# Mutating a minibinder against a PIN domain protein

The target is a putative nucleic acid-binding protein containing a PIN domain.

Target sequence: MLVLDSSIYASIIVKDEFYEACKELVRQRSATLDLSFAESANVIWKQIYQLKRIPSEEADMRAEMLVKLIKYSKIYISSDFLPDATAIAVKYGITVYDSLFITLAKTLDLKFATTDEKLRKMLGKRELKKIFF

Starting binder: MIDYNKKLSKKEKKQLLELAELFSDIFVKGLEDIKDDPSLEKAREFLERMEKVKKEDPEVFVYAVFGSKNFEEFLKLFGEVIEKLNKKENN

Computed backbone of the complex, before any changes:
């Protein structure tokens, strides 16, 4: 069982360069945070307005697909992890958003998967061997 | 409630087919992961994951299993898993 962050679901829905790797990850039983709904949806917005790779008329369709994909995972409530996540965010100089997923993975004793290369570098490759780029 | 006679818009058809293809690939890979050493626990967990999709979106589920290019592969893998489980249960 893996903890997946928002980037995994977003890559599948927008079919970016991590699409096949992220599909491989979701075949396992997975856990995520309720935060993933909004964060992944923001990637759709970026694909439309910043990258211009997705037609704007597909926004609602892609968001609905995203909801259905994320609901396939076991969903935890971010507020339950927030005190510990805030301490970790301050300790390692990472965002609270990223720290929430790391805190979930630590609490469940599970590996954490993300497509975020910057986050991987900050935490070291050895700790995140299953991260797909 | 499923309405198999309902006409779908072009956008609704695109969404249905993309979701069905995605979950079809996920279901086939889920069976591939357990096929070589299946157990009742692994099979139950897989069926629960399929049941989540069926419960949330029955139309997507039906197309993912029965209406996709992967249907024959799904049946083959599912049959292999069931056969191996029956042999283990009889030991």
């Amino acid at each position: 069982m893996l903890v997946l962050d928002s980037s995994i679901y977003a890559s599948i829905i927008v079919k970016d360069e991590f699409y096949e790797a992220c599909k491989e990850l979701v075949r396992q039983r997975s856990a995520t945070l309720d935060l993933s709904f909004a964060e992944s949806a923001n990637v759709i917005w970026k694909q439309i307005y910043q990258l211009k790779r997705i037609p704007s008329e597909e926004a609602d369709m892609r968001a609905e697909m995203l909801v259905k994909l994320i609901k396939y995972s076991k969903i935890y409530i971010s507020s339950d992890f927030l005190p510990d996540a805030t301490a970790i965010a301050v300790k390692y100089g990472i965002t609270v958003y990223d720290s929430l997923f790391i805190t979930l993975a630590k609490t469940l004793d599970l590996k954490f998967a993300t497509t975020d290369e910057k986050l991987r570098k900050m935490l070291g490759k050895r700790e995140l061997k299953k991260i797909f780029f | 409630m499923i309405d198999y006679n309902k006409k779908l818009s072009k956008k609704e058809k695109k969404q249905l087919l993309e979701l069905a293809e995605l979950f079809s690939d996920i279901f086939v890979k889920g069976l591939e992961d357990i096929k070589d050493d299946p157990s009742l626990e692994k099979a139950r967990e897989f069926l629960e994951r399929m049941e989540k999709v069926k419960k949330e979106d029955p139309e997507v589920f039906v197309y993912a299993v029965f209406g996709s290019k992967n249907f024959e592969e799904f049946l083959k893998l599912f049959g292999e898993v069931i056969e191996k489980l029956n042999k283990k249960e009889n030991n």

Every structure and binding outcome here comes from a computer prediction, not a measurement.

## Q15Y

Computed binding goes down with Q15Y. The glutamine, on the binder's first helix, lies against the target's M61 and M65 and hydrogen-bonds to E64 and the M61 backbone. The variant has no reliable pose, but a bulky ring probably struggles to reproduce that fit. Q15 stays.

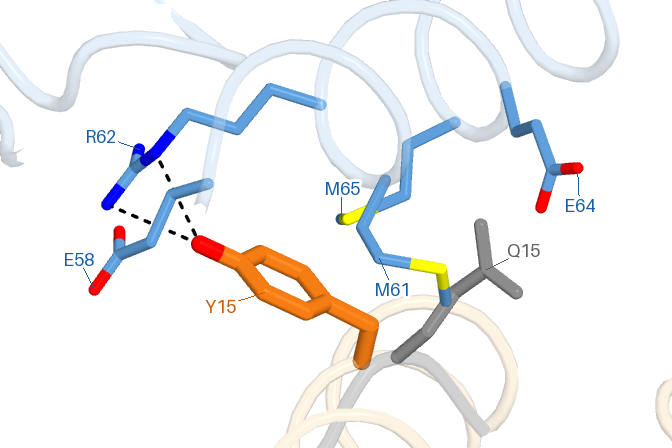
Q15Y near the target's M61, E64 and M65, with the old side chain in gray, the new one in orange and target residues in blue. In every panel, a dashed line is a polar contact in that particular model; the text follows the consensus of the predictions, so the two can differ.

## L19R and R49H

Together, L19R and R49H sharply reduce predicted binding. The binder's L19 rests on the target's M65 and K68, while R49, on the second helix, touches the target's R29 and hydrogen-bonds to Y72. No convincing complex emerges. Arginine may be unwelcome beside a lysine, or histidine may be too short; either could be responsible, and both are dropped.

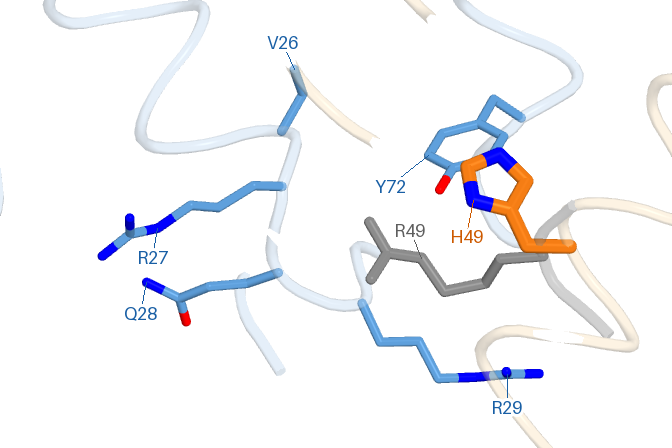
R49H by the target's R29 and Y72, with the variant overlaid on the earlier pose.

## I26L and E45D

Predicted binding improves with I26L and E45D. On the first helix, leucine keeps isoleucine's contact with the target's Y72 and also reaches V26. On the second, glutamate only grazed the target's R29, whereas aspartate forms a salt bridge with it. The binder's L22 also picks up the target's L69. Better packing and charge pairing may both contribute, and this variant becomes the best design so far.

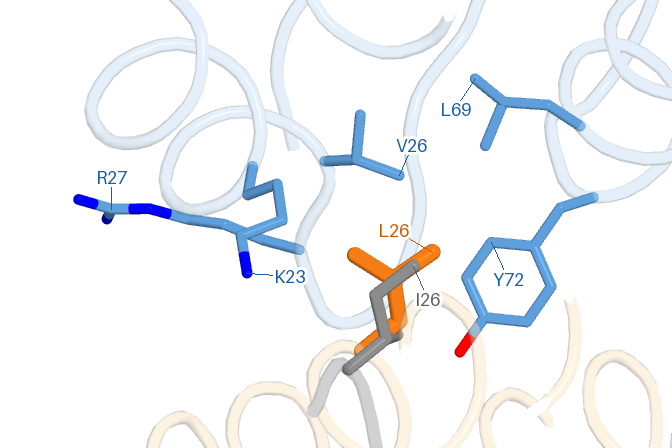
I26L among the target's K23, V26, L69 and Y72.

## D45K

D45K lowers computed binding. The salt bridge to the target's R29 disappears, and lysine finds no lasting partner, as one might expect of a positive side chain facing an arginine. The binder's E18 also slips off the target's M65. Aspartate is kept.

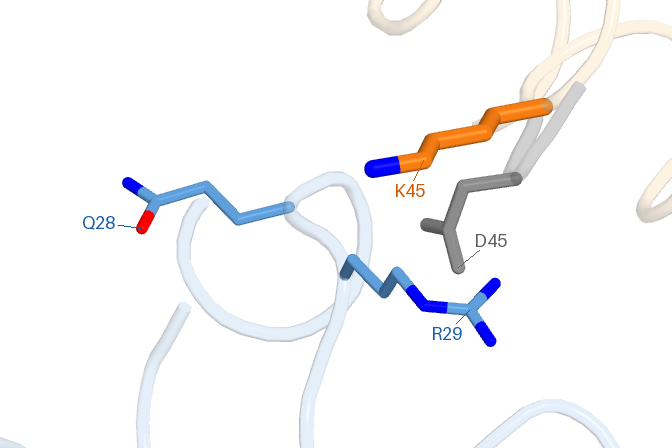
D45K beside the target's Q28 and R29.

## R49T and E56S

With R49T and E56S, both on the second helix, predicted binding is reduced. In the best design so far, R49 hydrogen-bonds to the target's Y72 and the backbone of R27 and Q28. Threonine only leans on Y72, and serine gives up the salt bridge from E56 to the target's K71. Farther away, the binder's K11 and Q15 lose backbone hydrogen bonds. Both shorter side chains shed polar contacts, so the cost may be shared. Neither is retained.

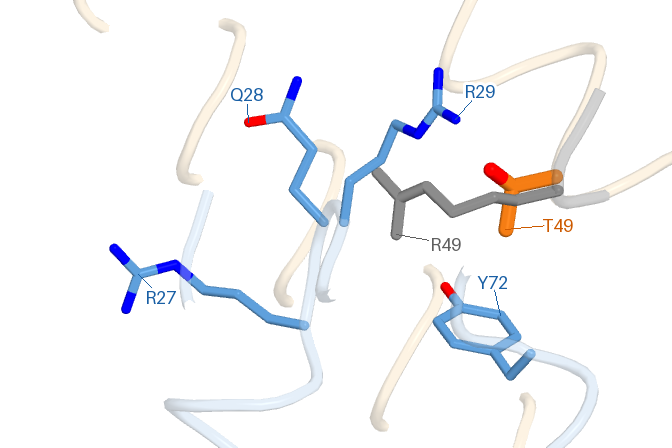
R49T near the target's R27, Q28, R29 and Y72.

## Q15E and R49K

Q15E with R49K leaves computed binding about the same. Glutamate still sits against the target's M61 and M65, trading glutamine's hydrogen bonds for salt bridges to the target's K15 and R62. Lysine touches the target's Y72 but lacks arginine's hydrogen bonds. A gain may be offsetting a loss, or both changes may simply be tolerated. The pair is not adopted.

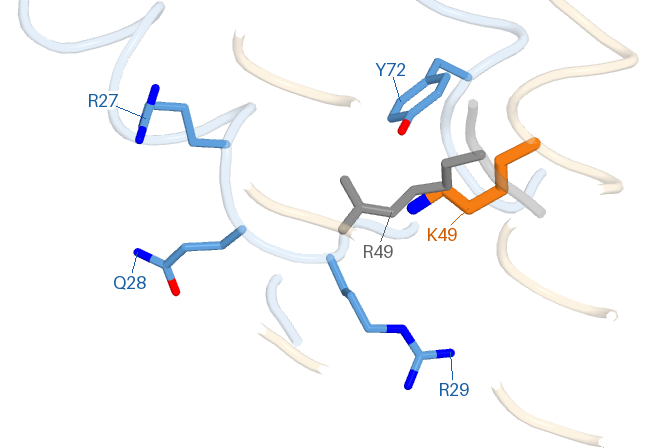
R49K alongside the target's R27, Q28, R29 and Y72.

## F23R and D45E

Computed binding falls steeply with F23R and D45E, and the variant cannot be placed with confidence. The binder's F23 had nestled against the target's K68 and Y72, and D45 had paired with R29. Since the starting design tolerated glutamate at 45, the likelier culprit is a positive charge replacing the ring near K68, though that mutation is not tested alone. Both are discarded.

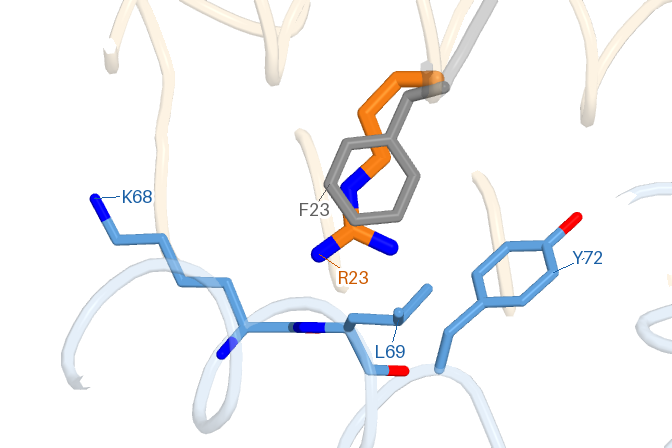
F23R by the target's K68, L69 and Y72, with the variant superimposed on the earlier pose.

## L22N

L22N brings a large drop in predicted binding. This first-helix leucine fits against the target's I12, K23 and L69, a largely greasy patch. The variant yields no dependable pose, plausibly because asparagine covers less of that surface and has polar groups that are costly to bury. Leucine remains.

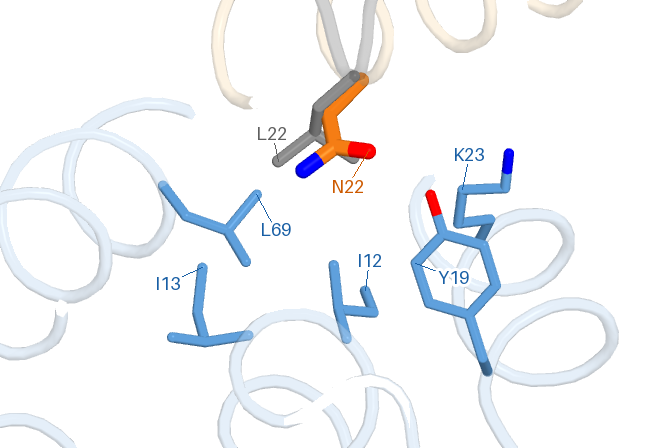
L22N facing the target's I12, K23 and L69, with the variant laid onto the earlier pose.

## D33E

Predicted binding is essentially unchanged by D33E. Aspartate, late in the first helix, only brushes the target's R27 and Q28. The longer glutamate settles against Q28 but forms no salt bridge, and this peripheral contact seems to add little. The design keeps D33.

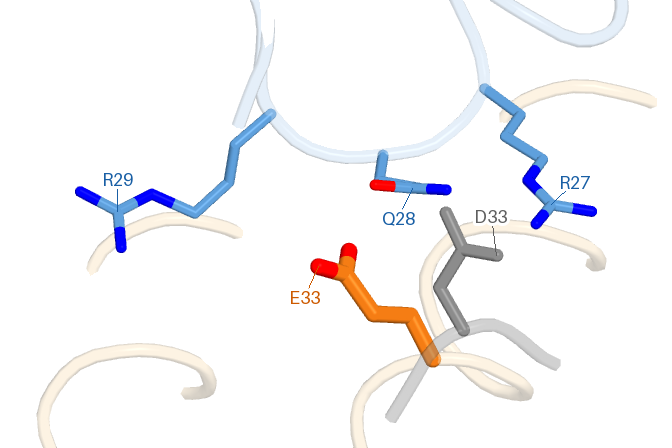
D33E near the target's R27, Q28 and R29.

## F27Y

Computed binding goes up with F27Y. Either ring at this first-helix position lies against the target's Y72, and the added hydroxyl makes no hydrogen bond to the target, so the direct contacts do not explain the gain. A subtle reseating might: the binder's R49 now also bonds to the backbone of the target's V26, although the binder's D25 moves near the like-charged E20. Y27 joins the best design so far.

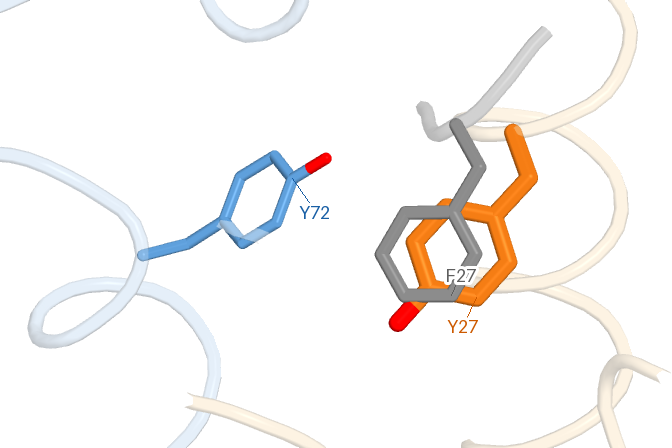
F27Y next to the target's Y72.

## D25Y

D25Y greatly reduces predicted binding. Despite the nearby target E20, this first-helix aspartate forms a salt bridge with the target's K23. Tyrosine touches the target's R27 instead, the binder shifts, and its R49 loses the hydrogen bonds to the target's V26–Q28 backbone. The charge pair may help hold the helix in register, or the ring may push it aside. D25 stays.

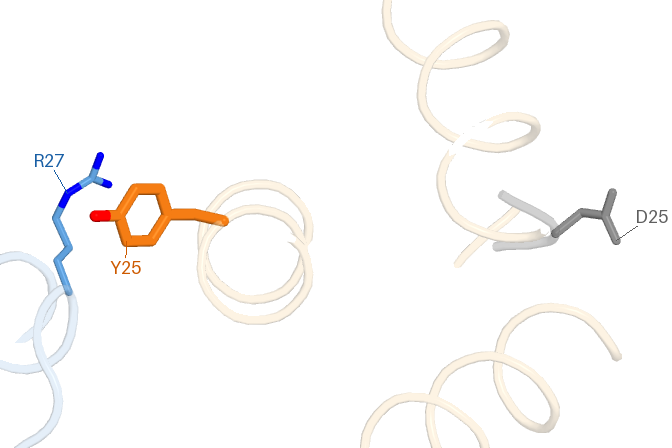
D25Y and the target's R27, with the old binder laid onto the new pose.

## L75K

Predicted binding declines with L75K. Position 75 is on the fourth helix, and neither residue makes a stable contact with the target. Even so, the binder's R49 loses its backbone hydrogen bonds to the target's V26–Q28, while its K29 gains a salt bridge to the target's E24. Lysine may disturb the binder's own packing, indirectly altering the interface. The mutation is set aside.

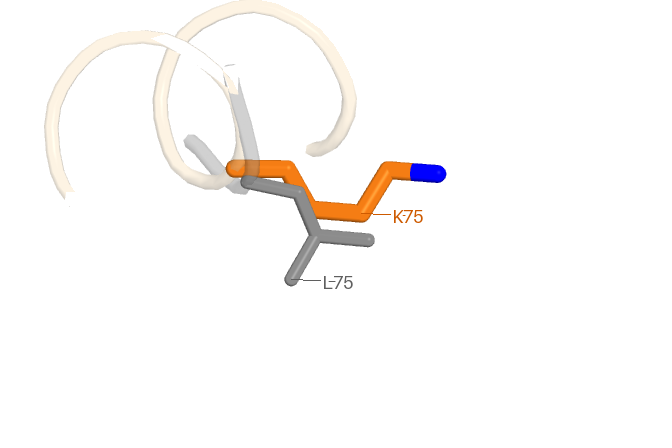
L75K, with no target residue close enough to be drawn.

## D45K with Y27 present

Tried on the design that now carries Y27, D45K cuts computed binding drastically. Here the aspartate rests against the target's R29 without a salt bridge, and the lysine variant has no trustworthy pose. Repulsion from R29 would fit both lysine results, though the contacts do not show why this drop is larger. D45 is retained.

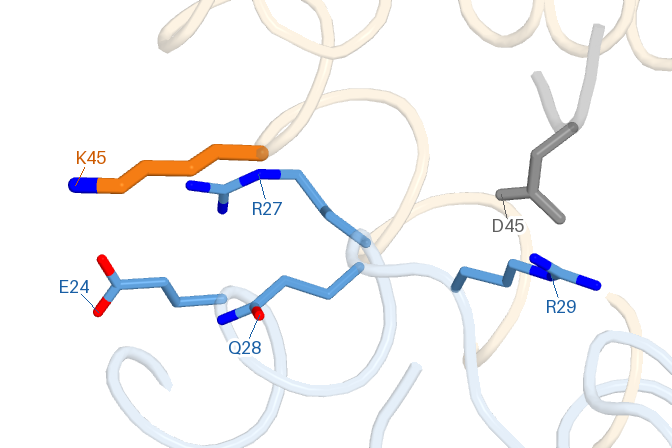
D45K near the target's R27, Q28 and R29, with the variant overlaid on the earlier pose.

## G30S

G30S improves predicted binding. Glycine, in the first helix, scarcely reaches the target's R27, while serine sits against it. The binder's D33 also closes in on that arginine, and its K52 gains packing against the target's K71. A small side chain seems to fill a gap, and replacing flexible glycine may steady the helix. This is now the best design so far.

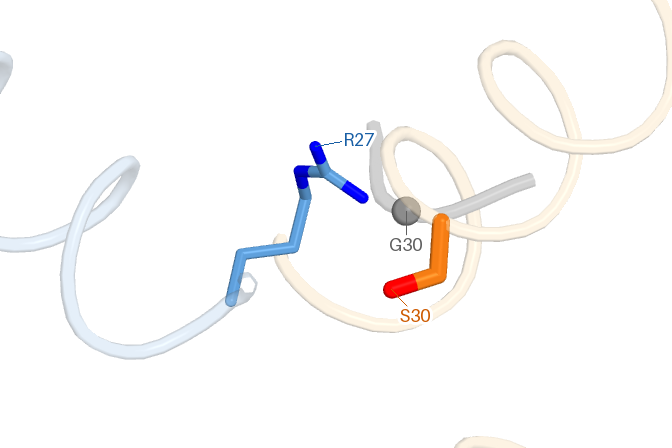
G30S beside the target's R27.

## K29L

Computed binding drops heavily with K29L, leaving no credible pose. The first-helix lysine forms a salt bridge with the target's E20, despite lying near the target's positive K23. Leucine cannot pair with a charge, which suggests that the attraction matters more than the repulsion. K29 is kept.

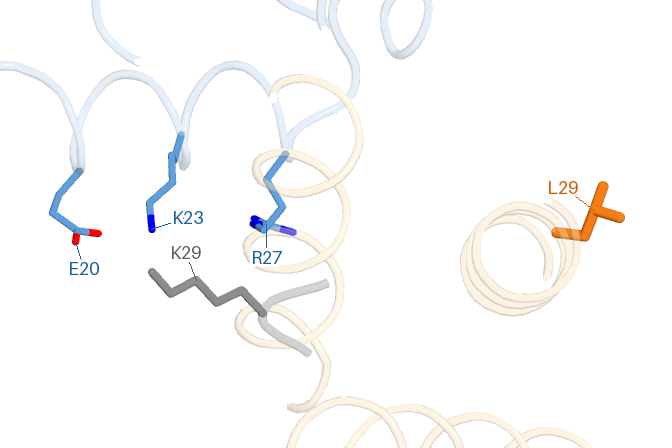
K29L near the target's E20, K23 and R27, with the variant superimposed on the earlier pose.

## F23Y

Predicted binding is much weaker with F23Y. The ring still touches the target's Y72, but the binder's L26 loses contact with the target's K23, and S30 with the target's R27. There may be no room for a hydroxyl here, so that accommodating it displaces the helix. Phenylalanine stays.

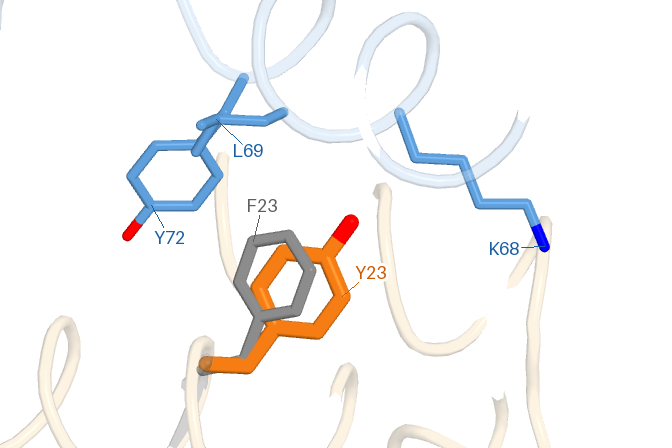
F23Y among the target's K68, L69 and Y72.

## What this target wants

The best design overall carries I26L, F27Y, G30S and E45D. Its modelled interface is confident, and its predicted binding is far better than that of the starting design.

Final binder: MIDYNKKLSKKEKKQLLELAELFSDLYVKSLEDIKDDPSLEKARDFLERMEKVKKEDPEVFVYAVFGSKNFEEFLKLFGEVIEKLNKKENN

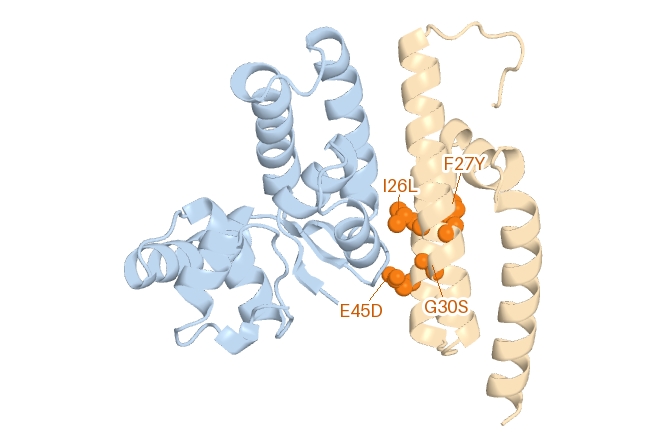
The final complex, with the target in pale blue, the binder in pale orange and the side chains that differ from the start as orange spheres.

The predictions favor a nonpolar stripe along the binder's first helix: L19 against the target's M65 and K68, L22 against I12 and K23, and F23, L26 and Y27 gathered at Y72. Evidence from single mutations is clearest for leucine at 22 and phenylalanine at 23. The same added hydroxyl that helps at 27 hurts at 23.

Around that stripe, they favor matched charges: the binder's D25 opposite the target's K23, its K29 opposite E20, and an acid at 45 near R29. Binder position 30 prefers serine to glycine, and 15 suits glutamine or possibly glutamate. Arginine at 49 reaches the target's backbone and Y72, although it was only ever changed alongside other mutations.

In these predictions, the things to avoid are tyrosine at binder positions 15, 23 or 25, asparagine at 22, leucine at 29, and lysine at 45. Lysine at 75 is also disfavored, a reminder that a residue can matter without touching the target.